The target is a DUF6265 domain-containing protein from Flavobacterium aquatile.

Target sequence: MFILFSILQSCKNKSQIEEANWFIGDWENASDEGSFREIWTKKNDSVYSGLSIVVIEQDTVFYENVSLEQKNDSVFYNVSVKGQNKDQAVSFYLTSSDNDKLVFENPNHDYPSKITYSKVSKDSIVAEIFGLKDGKKITESFPMSRKQ

Starting nanobody, numbered sequentially along the chain: QVQLVESGGGSVQAGGSLRLSCAASGRTSSLSAMAWFRQAPGKERENVAVIALRQDNTYYAESVKGRFTISRDNAKNTVYLQMNSLKPEDTAVYYCAAILNPRSNILRADKYDYWGQGTQVTVSS

Co-folded model of the target and the binder:
Amino acid sequence: MFILFSILQSCKNKSQIEEANWFIGDWENASDEGSFREIWTKKNDSVYSGLSIVVIEQDTVFYENVSLEQKNDSVFYNVSVKGQNKDQAVSFYLTSSDNDKLVFENPNHDYPSKITYSKVSKDSIVAEIFGLKDGKKITESFPMSRKQ
Amino acid sequence: QVQLVESGGGSVQAGGSLRLSCAASGRTSSLSAMAWFRQAPGKERENVAVIALRQDNTYYAESVKGRFTISRDNAKNTVYLQMNSLKPEDTAVYYCAAILNPRSNILRADKYDYWGQGTQVTVSS
């Protein structure tokens, strides 16, 4: 009786947003010219918050607020700028996920129209963006390492 | 489908001033930043100044800080570079550039999606 309760509780379906648990952390791609940082935290069971920053010589030059939100059976990747109304946010929805890769798409955008996050290791990920620039397919990759 | 057209280049004596303009047209609403780059003969193209179009944050190369100012008009379709206290080392072709992706290293020329044809700035001693 008691063992069956424990097994049933452990068999509870994992929510899709939990496939992004490995996003959580402080991620960096650094060079002599500056750095890109992406900082993800879990806000609650349905929302992960992110901050995307370009830093040059310790000055923040560029920033965007990012979030993952699970609404029912859908997960959304939302991008906005500090001080913008939420109506001006751009949303991408999760179309594919597995243990090592999440794919987010927005069919109403030419660039980017797709964003992917790939797990290379516990401390190494690659974000990629895809789209059309002047009718040509473009892919840009942003490898990041966990900041220690 | 963005076109960038620079203007305002020319020749000036050291200590003088010039103002460059970059008019952007086409599908400009997706641009995240605009920048000025320059290339002197025999040198690599280098970043001069960047403006983040939504945040209005700016960045300047160390060699131009305090002398150059990047700005935009209220329509946000034109970006300017005010160049004061010009030196012979500022002689170069100046290029306007625009970037779609805000996650890129905005100092790297190879990350910029759109380029103007350039305008010559010549500073004589």

All structures and binding outcomes here come from prediction, and none has been measured.

The first design, with S32M and L100R, is predicted to associate about as readily as the starting nanobody, which remains the running best. In CDR1, Met32 rests on target Phe62 as serine did. In CDR3, Arg100 keeps leucine's contact with target Tyr111 and reaches Lys133 and the Leu132 backbone, without apparent benefit.

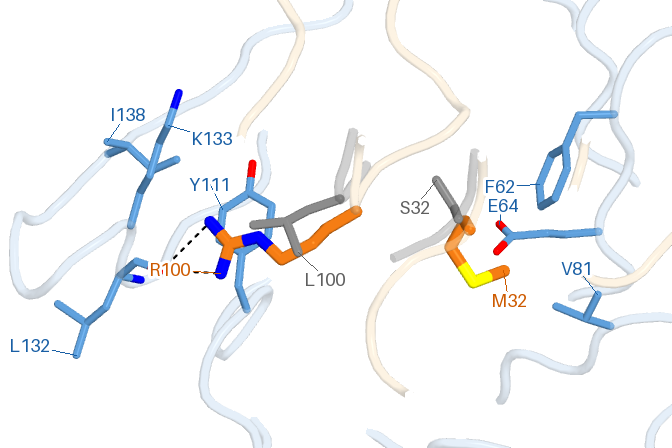
L100R and S32M near target Phe62, Tyr111 and Lys133, with old side chains gray, new ones orange and target residues blue. Only one of the repeated predictions is pictured each time, with dashes for its possible hydrogen bonds; some don't hold up in repeat predictions, and the text doesn't count them.

Next come Q55F and D113N. This design is modelled to bind more weakly than the running best and has no reliable placement. Phenylalanine cannot make CDR2 Gln55's side-chain hydrogen bond to the target's Tyr63 backbone, and asparagine cannot keep CDR3 Asp113's salt bridge to target Lys133. Either loss could matter.

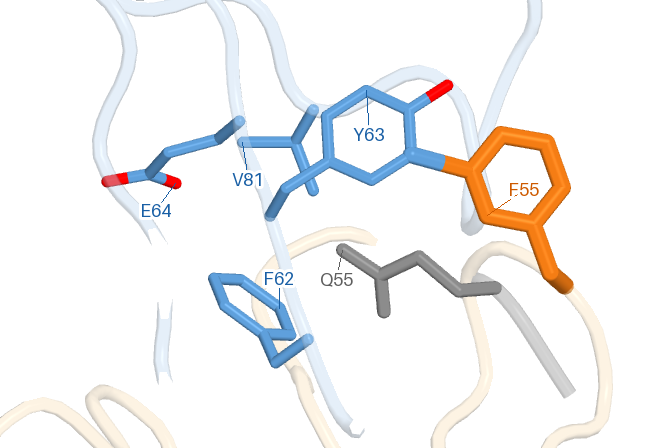
Q55F beside target Phe62, Tyr63 and Val81.

Introduced together, R27K and R54K have little effect on predicted binding and are not kept. Both conserve positive charge. Lys27 in CDR1 still pairs with target Asp110, while Lys54 in CDR2 stays against target Val81 but loses the Glu64 salt bridge, suggesting that this bridge is dispensable.

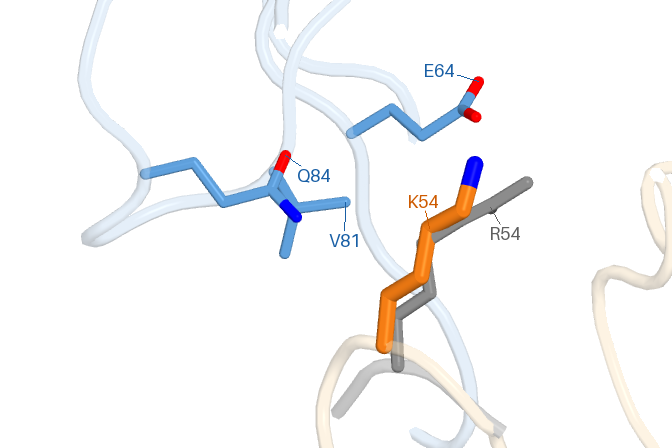
R54K with target Glu64, Val81 and Gln84.

Were the binder to take on Y59I and R103Y, the expected result would be essentially unchanged binding, so the running best stands. Ile59 settles on target Val61. CDR3 position 103 trades its salt bridge with target Glu38 for packing on Val54 and Phe142 and a hydrogen bond to Ser52, perhaps an even exchange.

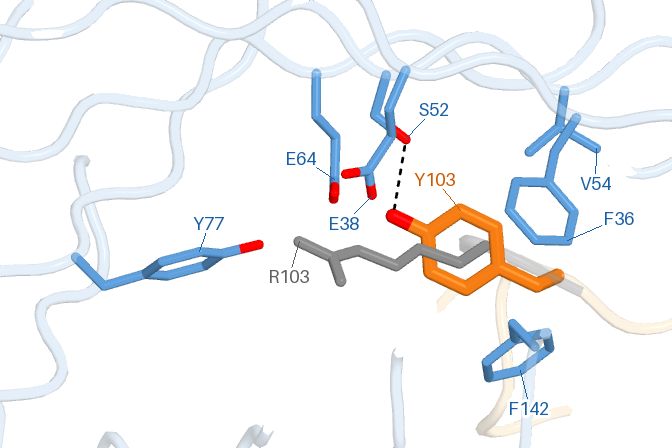
R103Y among target Phe36, Glu38, Ser52, Val54 and Phe142.

In the design with R54T and R108P, computed binding is weaker than in the running best. No clear binding orientation emerges. Threonine may be too short to replace Arg54 against target Glu64 and Val81. Binder Arg108 only grazed target Glu33, but proline there could distort CDR3.

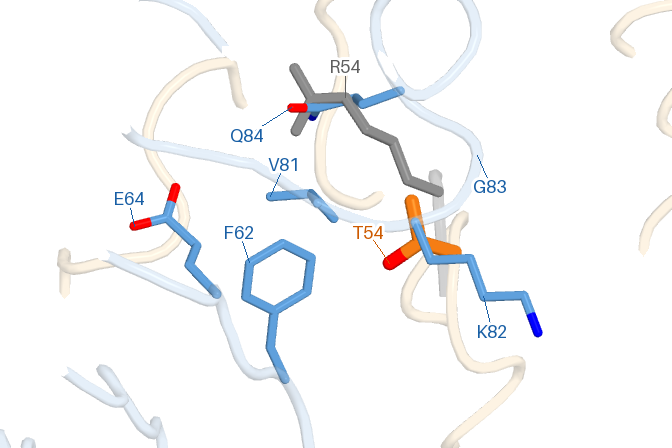
R54T near target Glu64, Val81 and Lys82.

When you put P102L and L107H into CDR3, predicted affinity holds, and neither swap carries forward. Leu102 keeps proline's contact with target Glu64 but leaves Phe62, while His107 stays on target Ile56 and adds Glu33. CDR2 loses hydrogen bonds to target Val61 and Tyr63 and gains one to Lys82, so the changes may cancel.

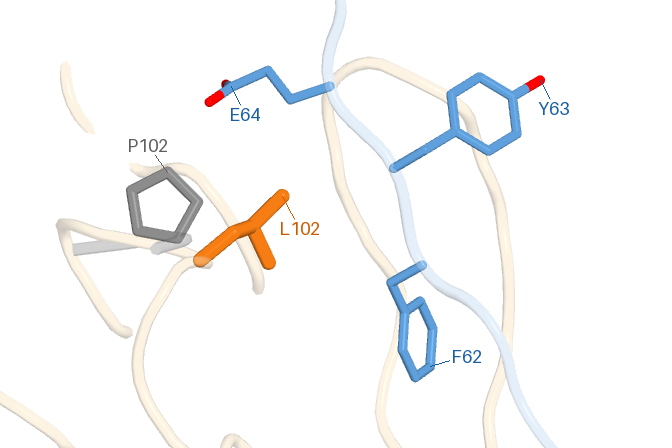
P102L beside target Phe62, Tyr63 and Glu64.

The design with R54S and Y114E is predicted to associate less readily than the running best, and its position on the target is uncertain. Serine lacks Arg54's reach toward target Val81. In CDR3, glutamate replaces a ring that lay against target Asp134, where like charges could repel.

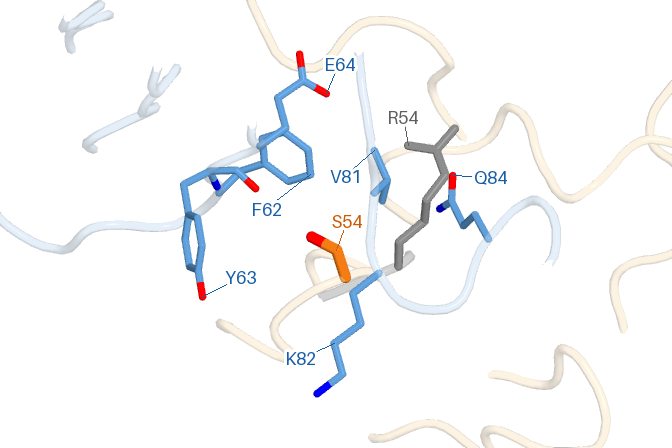
R54S with target Glu64, Val81 and Gln84.

Another design combines A52W and R103H. It is expected to bind more weakly than the running best and cannot be placed reliably. Tryptophan may crowd target Phe62, where the binder's small Ala52 fitted, and histidine is unlikely to preserve Arg103's salt bridge to target Glu38.

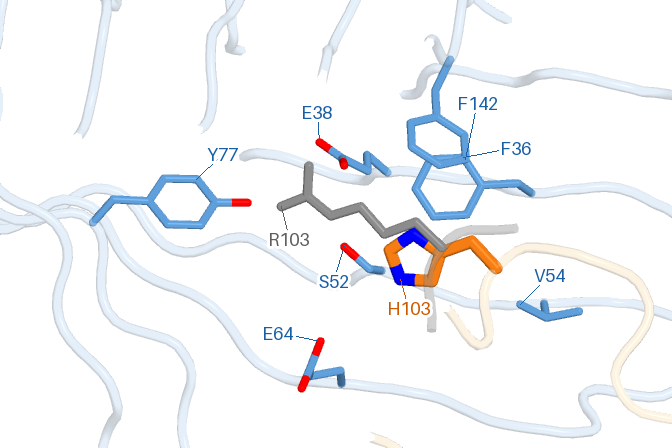
R103H among target Phe36, Glu38 and Phe142.

When introduced into CDR3, S104H and I106V improve predicted binding, making this design the running best. Ser104 only brushed the target, whereas His104 hydrogen-bonds to target Glu140 and lies against Phe142. The shorter Val106 eases away from target Val61. The polar ring's new contacts offer the likelier explanation, though neither swap is tested alone.

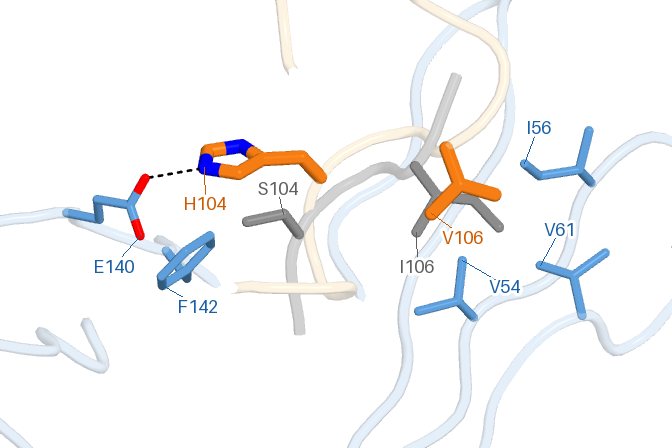
I106V and S104H near target Val61, Glu140 and Phe142.

Adding R54G and Q55G would bring a predicted loss of binding. Both CDR2 positions give up their packing on target Val81, and position 55 also loses Phe62 and the hydrogen bond to the Tyr63 backbone. The glycines merely skim this surface and may also make the loop floppier.

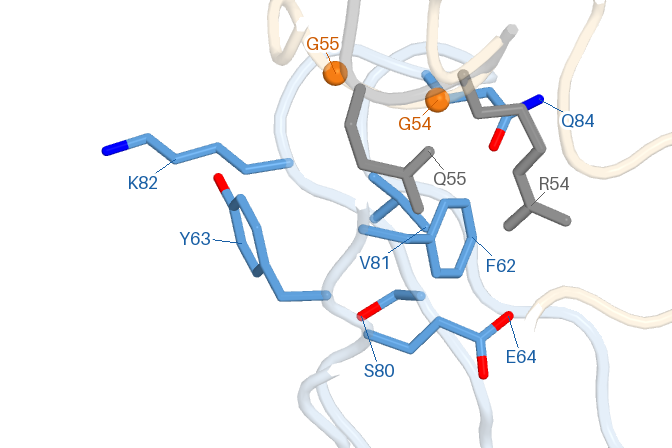
Q55G and R54G beside target Phe62, Tyr63 and Val81.

With N101S and D113N, the modelled hold on the target is stronger, and both CDR3 swaps join the running best. Ser101 gives up asparagine's hydrogen bond to target Glu140, and Asn113 touches target Lys133 without the salt bridge. These losses do not explain the gain, although new contacts, including binder Ala52 on target Val61, suggest some resettling.

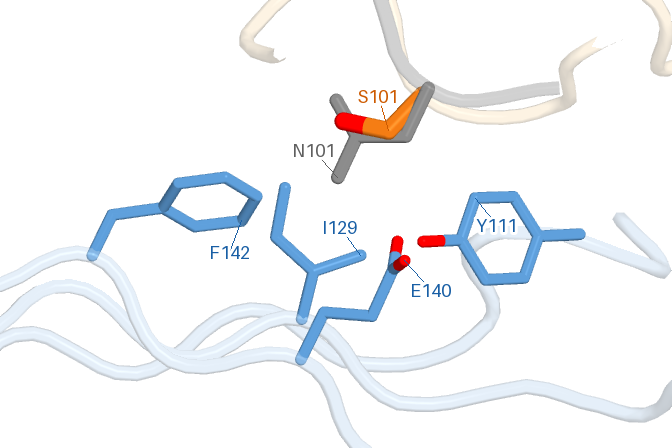
N101S among target Tyr111, Glu140 and Phe142.

When you put in K111H and Y114V, predicted affinity falls sharply, and no dependable complex emerges. Binder Lys111 had no consistent partner, but Tyr114 lay against target Lys133 and hydrogen-bonded to Asp134. Valine has neither ring nor hydroxyl, which may contribute, although the two CDR3 swaps cannot be separated.

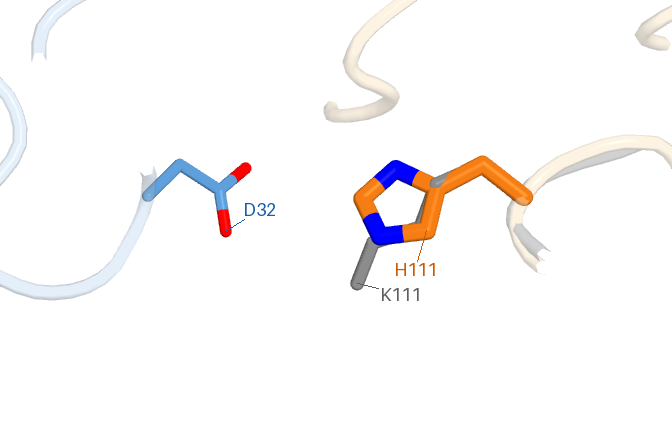
K111H, overlaid on the earlier design's pose, with target Asp32.

The design with R103S and N105Y is predicted to associate far more readily and becomes the running best. Ser103 drops arginine's salt bridge to target Glu38 and its packing on Phe36, while position 105 moves from target Ile56 to Glu33. Between them, His104 switches its hydrogen bond from target Glu140 to Asn29. Removing a bulky charge while adding a ring nearby may let CDR3 sit better across the target's strands.

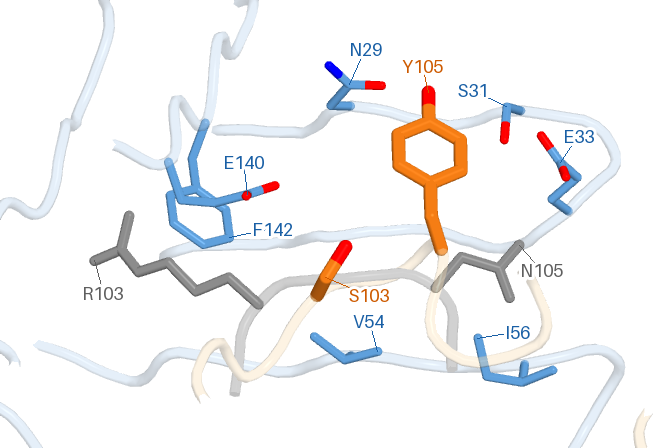
R103S and N105Y near target Asn29, Glu33, Ile56 and Phe142.

Next are S30T and R108Q. This design is computed to bind more weakly than the running best. In CDR1, Ser30 hydrogen-bonded to the target's Tyr111 backbone, but Thr30 disengages, perhaps because its extra methyl fits poorly. Gln108 retains little of arginine's contact with target Glu33, which binder Tyr105 also leaves.

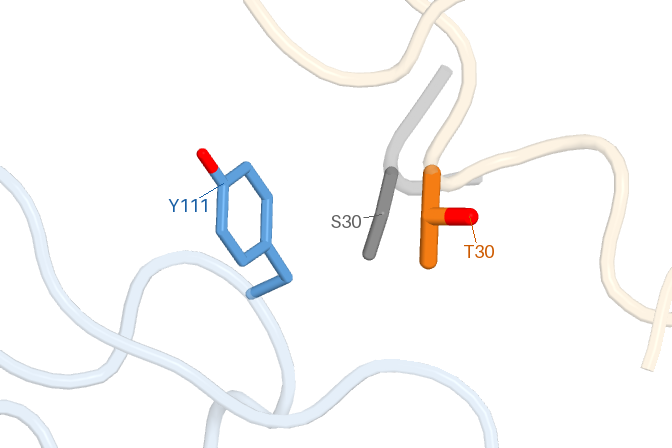
S30T beside target Tyr111.

Introducing A52G and R108P severely impairs predicted binding and leaves the binder's placement unresolved. Glycine removes the methyl that sat on target Val61 and Phe62, while proline replaces a side chain resting on target Glu33. Both swaps could also change the shape of their loops.

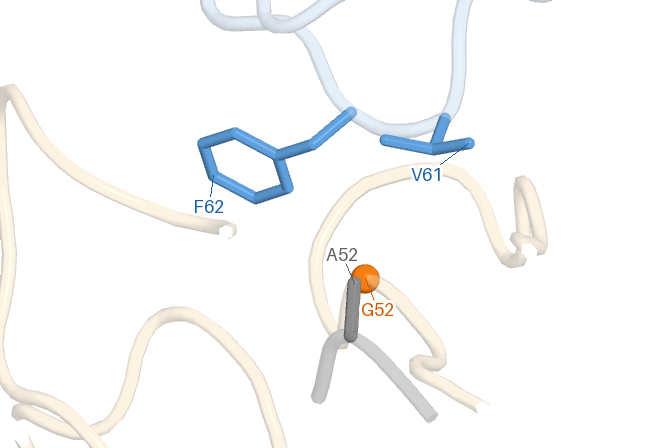
A52G with target Val61 and Phe62.

Were the running best to take on R54G and S103R, the result would be a large predicted loss of binding. Gly54 loses target Glu64 and Val81. The restored Arg103 forms salt bridges with target Glu38 and Glu64, but the binder shifts, pulling its Ser30 and Ala52 from their contacts. The new charge pairs apparently cannot compensate.

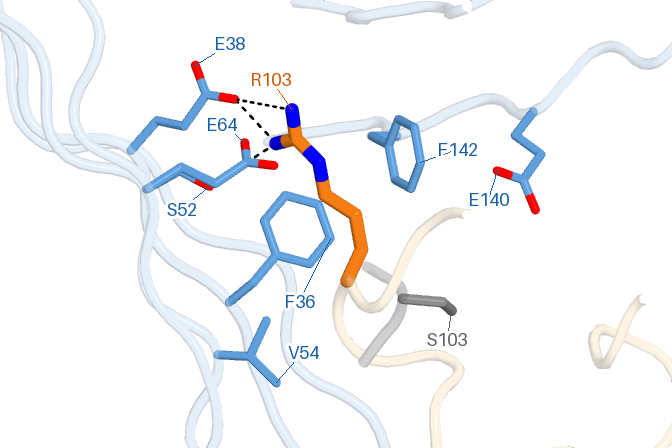
S103R among target Glu38, Glu64 and Phe142.

The best design overall carries N101S, R103S, S104H, N105Y, I106V and D113N, all in CDR3. It has a confidently modelled interface and is predicted to bind far better than the starting nanobody.

Final sequence: QVQLVESGGGSVQAGGSLRLSCAASGRTSSLSAMAWFRQAPGKERENVAVIALRQDNTYYAESVKGRFTISRDNAKNTVYLQMNSLKPEDTAVYYCAAILSPSHYVLRADKYNYWGQGTQVTVSS

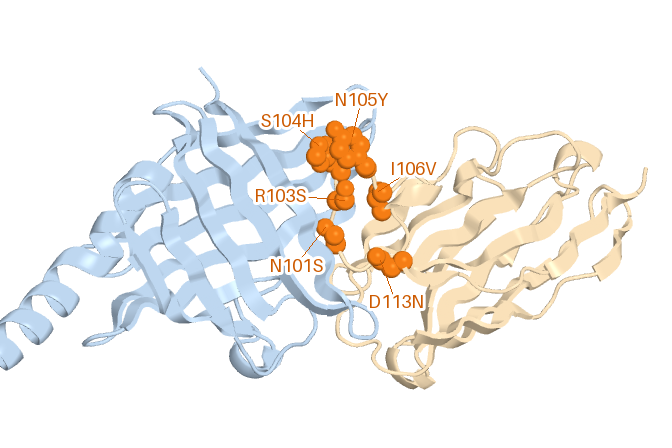
The whole final complex, with the target pale blue, the binder pale orange and side chains that differ from the start as orange spheres.

The predictions favor a binder whose CDR2 covers the target's Val61 to Glu64 strand and nearby Val81. That means a small alanine at 52, a long, positive arginine or lysine at 54, and a glutamine at 55 to hydrogen-bond with the backbone. In CDR3, they favor serines at 101 and 103 alongside polar rings, with His104 reaching target Asn29 and Phe36, and Tyr105 on target Glu33. Hydrophobic Val106 and Leu107 cover target Ile56, and neutral asparagine suffices at 113. Binder Ser30 and Tyr114 supply hydroxyls near the target's Tyr111 and Asp134 loops.

Because the swaps come in pairs, single-position preferences remain inferences. The predictions argue against short side chains at binder position 54, glycine or tryptophan at 52, and replacing Ser30, Gln55, Arg108 or Tyr114. They give little reason to add salt bridges at the expense of close packing.